The target was a cadherin domain of human protocadherin gamma-C4.

Target sequence: QIRYPVPEESQEGTFVGNVAQDFLLDTDSLSARRLQVAGEVNQRHFRVDLDSGALLIKNPIDREALCGLSASCIVPLEFVTEGPLEMYRAEVEIVDVNDHAPRF

Starting nanobody, numbered sequentially along the chain: DVQLVESGGGLVQPGGSLRLSCAASGFTFSIYAMGWFRQAPGKEREFIGSIFVESGSTFYAVSEKGRFTISRDNSKNTLYLQMNSLRPEDTAVYYCAALLRSSPTNLFDYWGQGTLVTVSS

The predicted pose of the binder on its target:
């Protein structure tokens, strides 16, 4: 299952990943097939660019509001295409921006 | 391994409302998504909308004009279609469908027998 890490509070337009590439979808057909994220909550935070297949941030994500104080914040995303109707899934990990892990 | 049984169809006047049910049985734990389709006489089967079981996210066909609402009662493994402001062109057999987590495709694999909705004065 595909998982995209995303920093919390990422601004509108931030690139998350290319879902068309990862689902092996033809980029030229995305608009005709209406590739999109399912669900009102997920559509508030994410959108798919139909020219490229890029998953983009639509509204910044508040990690605490979605996941509280949990050590991990994993959000399921469902995607749908039409003609034919197909359903795909991925996950987004909302990463805490105060991560001070050492670098080597 | 999953069985789907639709109910709630019947004759209704234009402008009326109807609520369809689809009871799922068998290996219902493995259901990933459920959906509603319809087929009018002489036409191809048409997607109405679907719901993803785990997230509760819904998705409606582009042709849907906001008169239909999909919901699911997880405790009863029952999918619902609330249809409002019904019109004669809504006359069709309505089908419930399911997609299992184990499906080798991303297409609905299991189908009910259908329930007839007739909208006529």
């Amino acid at each position: 299952q595909i998982r995209y890490p995303v920093p919390e509070e990422s601004q509108e337009g931030t690139f998350v990943g290319n879902v068309a590439q990862d689902f092996l979808l033809d980029t030229d057909s995305l608009s005709a097939r209406r590739l999109q994220v399912a669900g009102e909550v997920n559509q508030r935070h994410f959108r798919v660019d139909l020219d490229s297949g890029a998953l983009l941030i639509k509204n910044p994500i508040d990690r605490e509001a979605l996941c509280g104080l949990s050590a991990s914040c994993i959000v399921p995303l469902e995607f749908v295409t039409e003609g034919p109707l197909e359903m795909y899934r991925a996950e987004v990990e909302i990463v805490d921006v105060n991560d001070h892990a050492p670098r080597f | 391994d999953v069985q789907l049984v639709e109910s709630g169809g019947g004759l209704v006047q234009p402008g009326g409302s109807l609520r369809l049910s689809c009871a799922a049985s068998g290996f219902t734990f493995s259901i990933y998504a459920m959906g509603w389709f319809r087929q009018a006489p002489g036409k191809e089967r048409e997607f109405i909308g679907s719901i993803f079981v785990e997230s509760g996210s819904t998705f409606y066909a582009v042709s849907e004009k906001g008169r239909f609402t999909i919901s699911r009662d997880n405790s009863k493994n029952t999918l619902y279609l609330q249809m409002n402001s019904l019109r004669p062109e809504d006359t069709a057999v309505y089908y419930c469908a399911a997609l299992l987590r184990s499906s080798p495709t991303n297409l609905f694999d299991y189908w009910g027998q259908g329930t007839l909705v007739t909208v006529s004065s």

All structures and mutational effects described here were computed, and none was measured experimentally.

The first candidate carried Ser55Gly/Phe59Val. In the starting binder, Ser55 hydrogen-bonded to target Glu78, and Phe59 lay against target Gln36 and Val80. The result was a predicted loss. No reliable binding pose emerged, possibly because a polar contact and a broad aromatic surface were removed together.

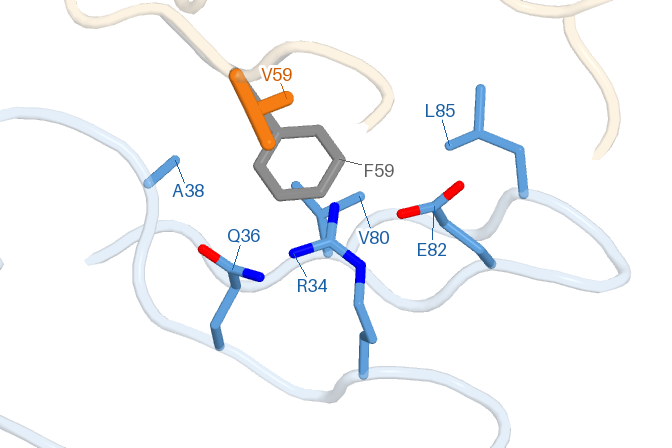
Phe59Val overlaid on the parent pose near target Gln36 and Val80, with the old side chain gray, the new one orange and target residues blue. These views use one predicted model apiece and draw its polar contacts as dashes; the text goes by what most predictions agree on, which may be fewer bonds.

Ser50Glu/Phe52Lys altered a serine that grazed target Met87 and a ring that contacted target Ala38, Glu78, Val80 and Met87. A large predicted loss followed, and the binder could not be placed confidently. This mostly nonpolar patch probably accommodated charged side chains poorly.

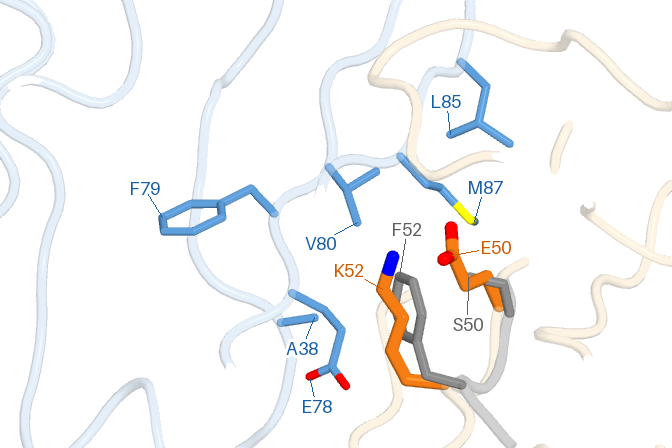
Ser50Glu/Phe52Lys overlaid on the parent pose near target Ala38, Glu78, Val80 and Met87.

In Tyr32Gln/Ser50Phe, the original tyrosine rested against target Arg89, while the serine only brushed target Met87. The pair produced a predicted loss, with no dependable pose. Crowding at position 50 or removal of the tyrosine contact could have been responsible.

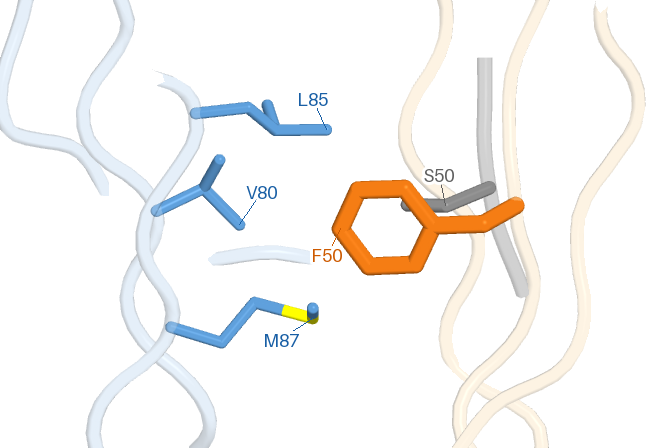
Ser50Phe beside target Val80, Leu85 and Met87.

Leu99Asn/Arg101Asp changed CDR3, where Leu99 contacted target Met87 and Arg101 sat near target Arg89. This candidate gave a predicted gain and became the parent sequence. Asn99 still touched Met87, Asp101 made no persistent contact, and binder Val62 acquired a backbone hydrogen bond to target Glu82. Relief of repulsion between the arginines was a plausible cause, although neither mutation was tested alone.

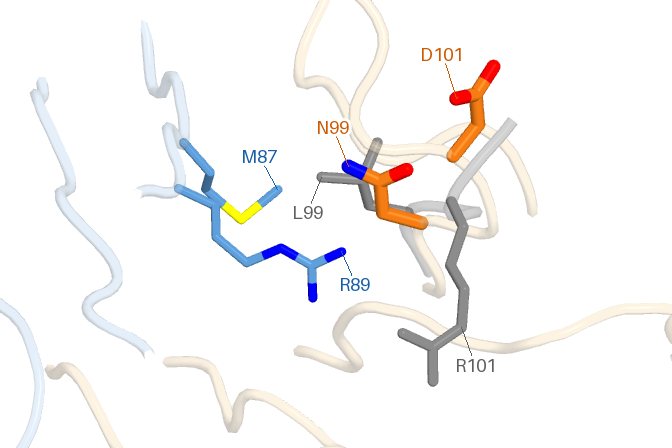
Leu99Asn/Arg101Asp with target Met87 and Arg89.

Phe52Tyr/Ser102Gly added a hydroxyl to the ring facing target Ala38, Glu78, Val80 and Met87, and replaced a serine with no stable contact. The predicted loss was large, and the pose was uncertain. The hydroxyl may have fitted the patch poorly, or glycine may have loosened CDR3.

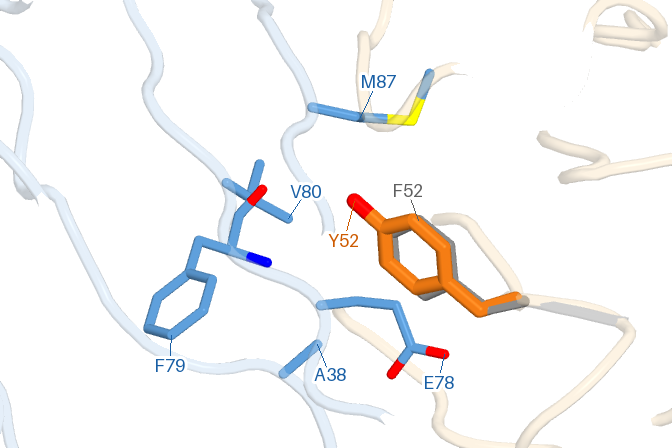
Phe52Tyr overlaid on the parent pose near target Ala38, Glu78, Val80 and Met87.

The next candidate was Ser55Asn/Ser57Glu/Asn106Gly. Ser55 had hydrogen-bonded to target Glu78, Ser57 had touched target Ala38, and Asn106 had met target Met87 and Tyr88. It incurred a large predicted loss and yielded no reliable pose. Repulsion between the new glutamate and target Glu78 was one possible contributor.

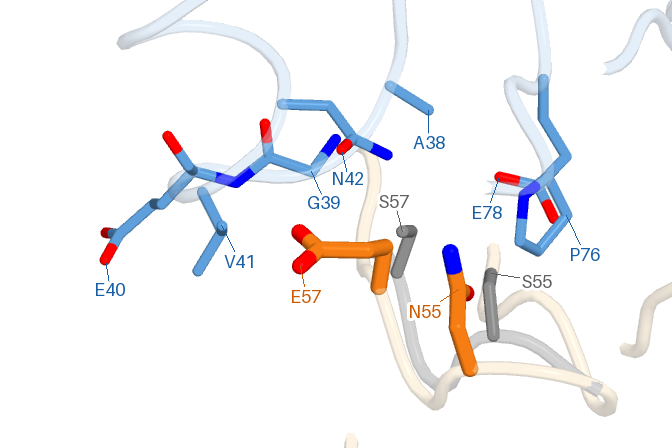
Ser55Asn/Ser57Glu overlaid on the parent pose near target Ala38, Gly39 and Glu78.

Ser57Asn/Asn106Arg/Leu107Phe again replaced the serine at target Ala38 and the asparagine at target Met87 and Tyr88, along with a leucine that scarcely reached target Leu85. A predicted gain brought all three into the parent sequence. Asn57 contacted target Ala38, Gly39 and Glu78, hydrogen-bonding to the last. Arg106 kept its predecessor's contacts, and Phe107 lay against target Leu85 and Glu86. Binder Ala33 and Ser55 also gained contacts with target Met87 and Pro76, respectively. The amide's longer reach and the ring's larger surface may both have helped.

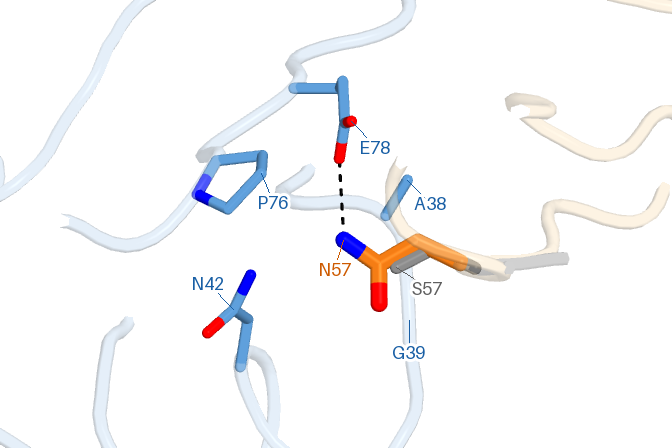
Ser57Asn with target Ala38, Gly39 and Glu78.

Phe59Trp/Asn99Lys enlarged the CDR2 ring lying on target Gln36, Val80 and Glu82, and lengthened a CDR3 residue that now only skimmed target Met87. The outcome was a predicted gain, and both mutations were carried forward. Trp59 kept the ring's contacts, extended to target Arg34 and Ala38, and hydrogen-bonded to Gln36. Lys99 packed against Met87. Binder Pro104 gained contact with target Tyr88, while Ala33 lost its contact. The indole probably suited this mixed surface by combining area with a hydrogen-bond donor, and lysine's aliphatic stem may have suited methionine.

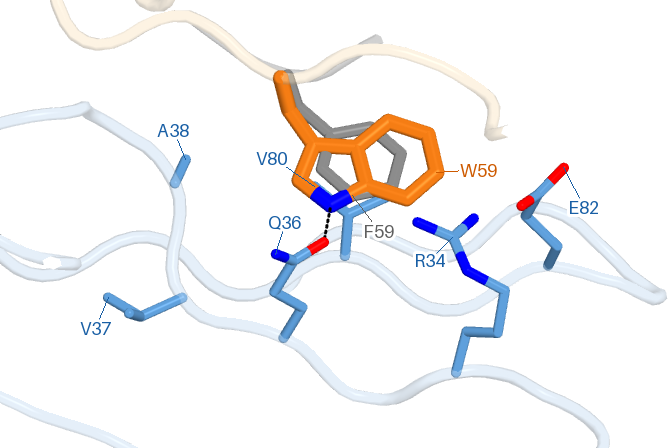
Phe59Trp with target Arg34, Gln36, Ala38, Val80 and Glu82.

Before the Ser103Ile/Pro104Leu mutations, Ser103 lightly touched target Met87, while Pro104 shared a backbone hydrogen bond with Met87 and contacted target Tyr88. This candidate showed a predicted loss. Neither new residue held a steady contact, although binder Asp101 formed a salt bridge with target Arg89. Proline may have been holding the loop against the target strand.

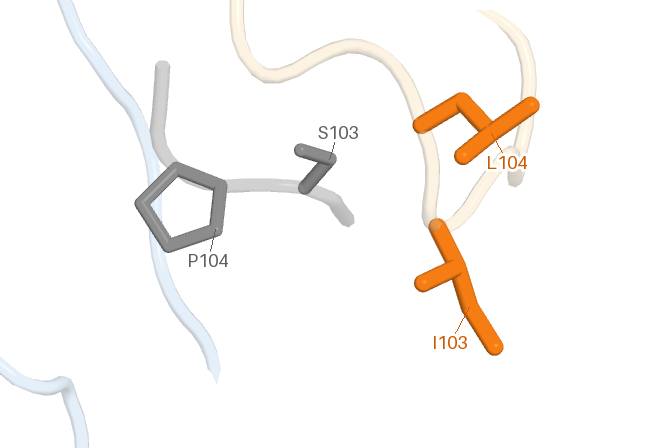
Ser103Ile/Pro104Leu with the parent overlaid on the new pose and no target residue near enough to draw.

Asn57Ser/Lys99Asn restored two earlier residues, replacing the asparagine at target Ala38, Gly39 and Glu78 and the lysine at target Met87. It caused a large predicted loss. Ser57 retained only Ala38, and Asn99 hardly reached Met87. Binder Pro104 and Phe107 lost their packing on target Tyr88 and Leu85. New interactions from binder Glu54, Asp101 and Arg106 did not compensate, suggesting that one or both longer side chains mattered.

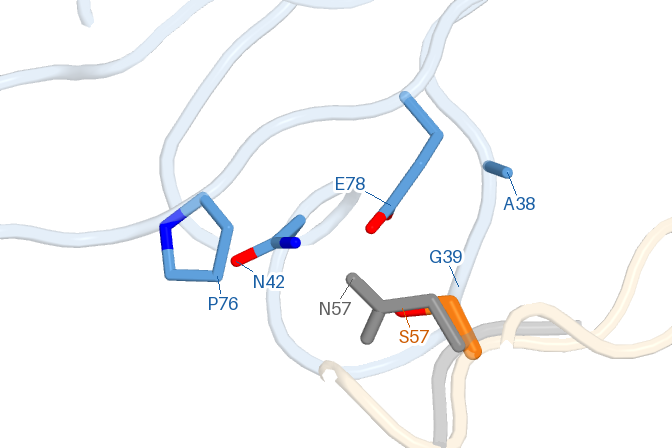
Asn57Ser beside target Ala38, Gly39 and Glu78.

Lys99Asp/Ser103Leu changed two neighbors of target Met87, the lysine in close contact and the serine in marginal contact. A predicted loss resulted. Asp99 still touched Met87, Leu103 had no stable partner, and binder Tyr60 gained a backbone hydrogen bond to target Arg34. These contacts did not clearly explain the loss.

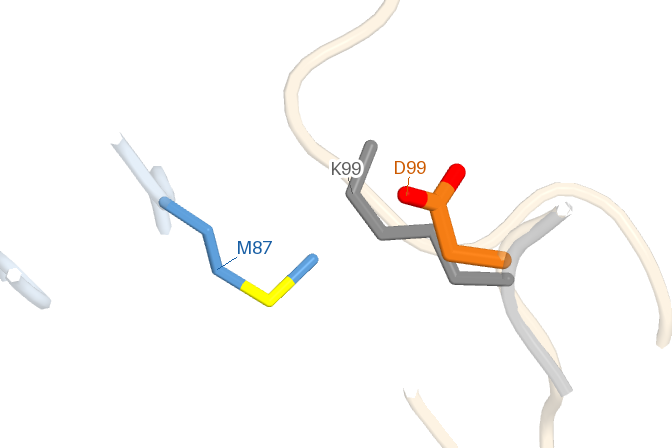
Lys99Asp next to target Met87.

Thr58Val/Pro104Ala replaced residues whose backbones hydrogen-bonded to target Gly39 and Met87, respectively, with the proline also touching target Tyr88. Together they gave a predicted loss. Val58 preserved its bond, whereas Ala104 kept only the Tyr88 contact, again suggesting that proline helped position the backbone.

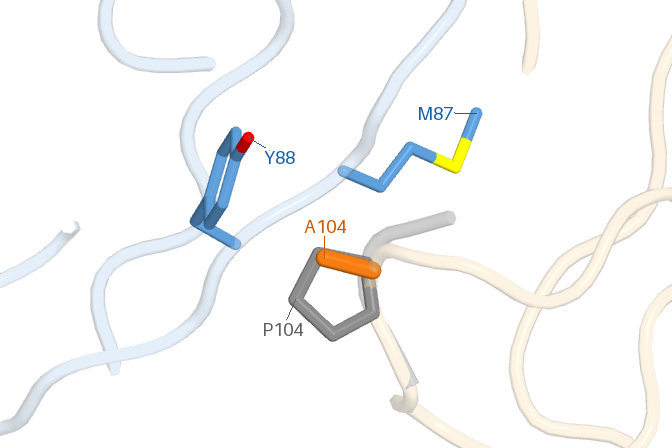
Pro104Ala with target Met87 and Tyr88.

Ser50Val/Phe52Val substituted the serine at the edge of target Met87 and the ring spanning target Ala38, Glu78, Val80 and Met87. There was a predicted loss. Val52 reached only Glu78, and binder Phe108 lost contact with Met87. Although binder Val50 and Ala33 now met Met87 and Tyr60 bonded to target Arg34, these additions apparently could not replace the ring.

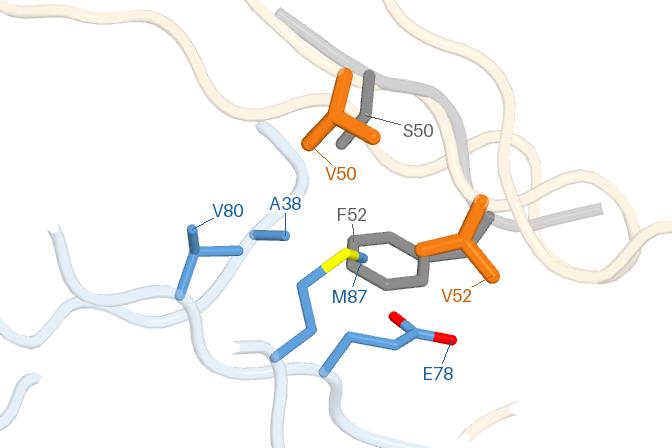
Ser50Val/Phe52Val with target Ala38, Glu78, Val80 and Met87.

Asn57Val/Trp59Ile placed branched aliphatic residues where the parent sequence hydrogen-bonded to target Glu78 and Gln36 and packed around Ala38. The candidate suffered a large predicted loss and could not be positioned reliably. Removing both donors and the indole surface was the likely reason.

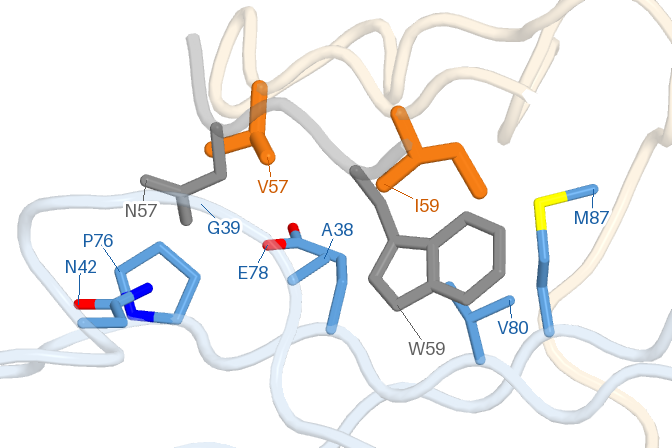
Asn57Val/Trp59Ile near target Ala38, Gly39, Glu78 and Val80.

Ser55Trp/Ser103Phe exchanged serines for aromatics, one serine having bonded to target Glu78 and the other having grazed target Met87. This led to a large predicted loss, without a trustworthy pose. The added bulk may have disrupted the Glu78 bond or distorted either loop.

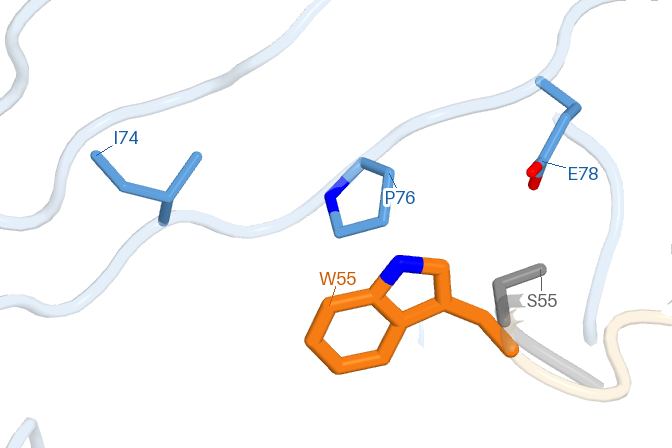
Ser55Trp near target Ile74, Pro76 and Glu78.

Trp59Tyr/Ser102Thr replaced the indole covering target Arg34, Gln36, Ala38, Val80 and Glu82, and a serine just touching target Met87. The prediction was essentially unchanged, and the parent sequence was retained. Tyr59 contacted Gln36 and Val80 and hydrogen-bonded to Glu82. Binder Val62 also engaged Glu82 and Asp101 paired with target Arg89, while Pro104 lost contact with target Tyr88. The new polar interactions may have offset the reduced packing.

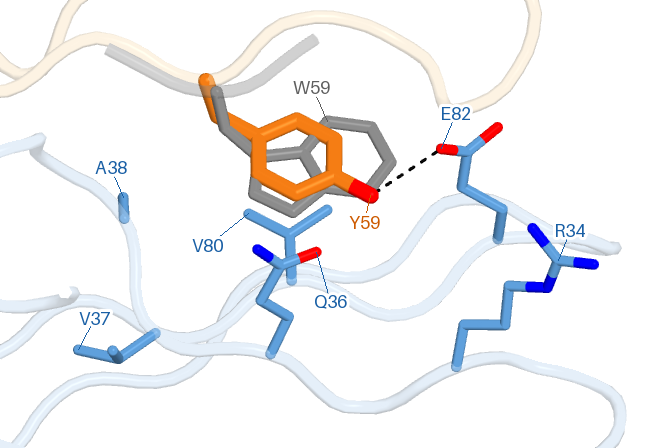
Trp59Tyr with target Gln36, Val80 and Glu82.

The best design overall carried Ser57Asn/Phe59Trp/Leu99Lys/Arg101Asp/Asn106Arg/Leu107Phe. It showed a large predicted gain over the starting nanobody and a confidently modelled interface.

Final sequence: DVQLVESGGGLVQPGGSLRLSCAASGFTFSIYAMGWFRQAPGKEREFIGSIFVESGNTWYAVSEKGRFTISRDNSKNTLYLQMNSLRPEDTAVYYCAAKLDSSPTRFFDYWGQGTLVTVSS

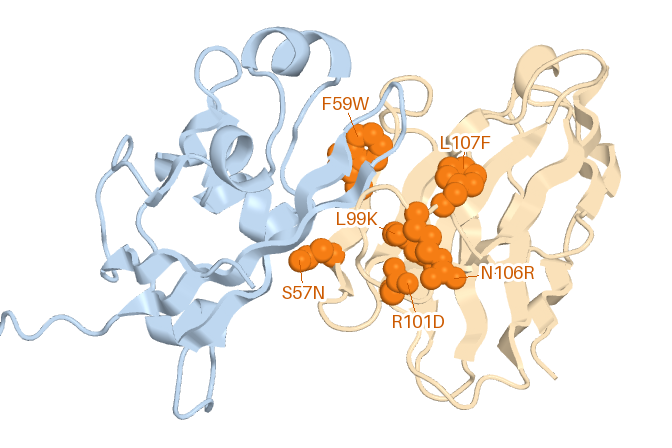
The final complex, with the target pale blue, the binder pale orange and side chains that differ from the start as orange spheres.

The predictions favored a binder whose CDR2 covered the target surface around Gln36, Ala38, Glu78 and Val80. The preferred residues were phenylalanine at 52, serine at 55 and asparagine at 57 as neutral donors to target Glu78, and an aromatic capable of hydrogen bonding, tryptophan or tyrosine, at 59. Backbone bonds from binder Thr58 and Pro104 reached target Gly39 and Met87. Binder Phe47, Lys99, Pro104, Thr105, Phe107 and Phe108 supplied largely nonpolar packing along target Leu85 to Tyr88, and aspartate at 101 avoided a positive charge near target Arg89.

The predictions disfavored candidates that replaced Phe52, Ser55 or Pro104, put acidic residues at 50, 57 or 99, or made position 59 aliphatic. Because every candidate combined mutations, these preferences for individual positions remained inferences.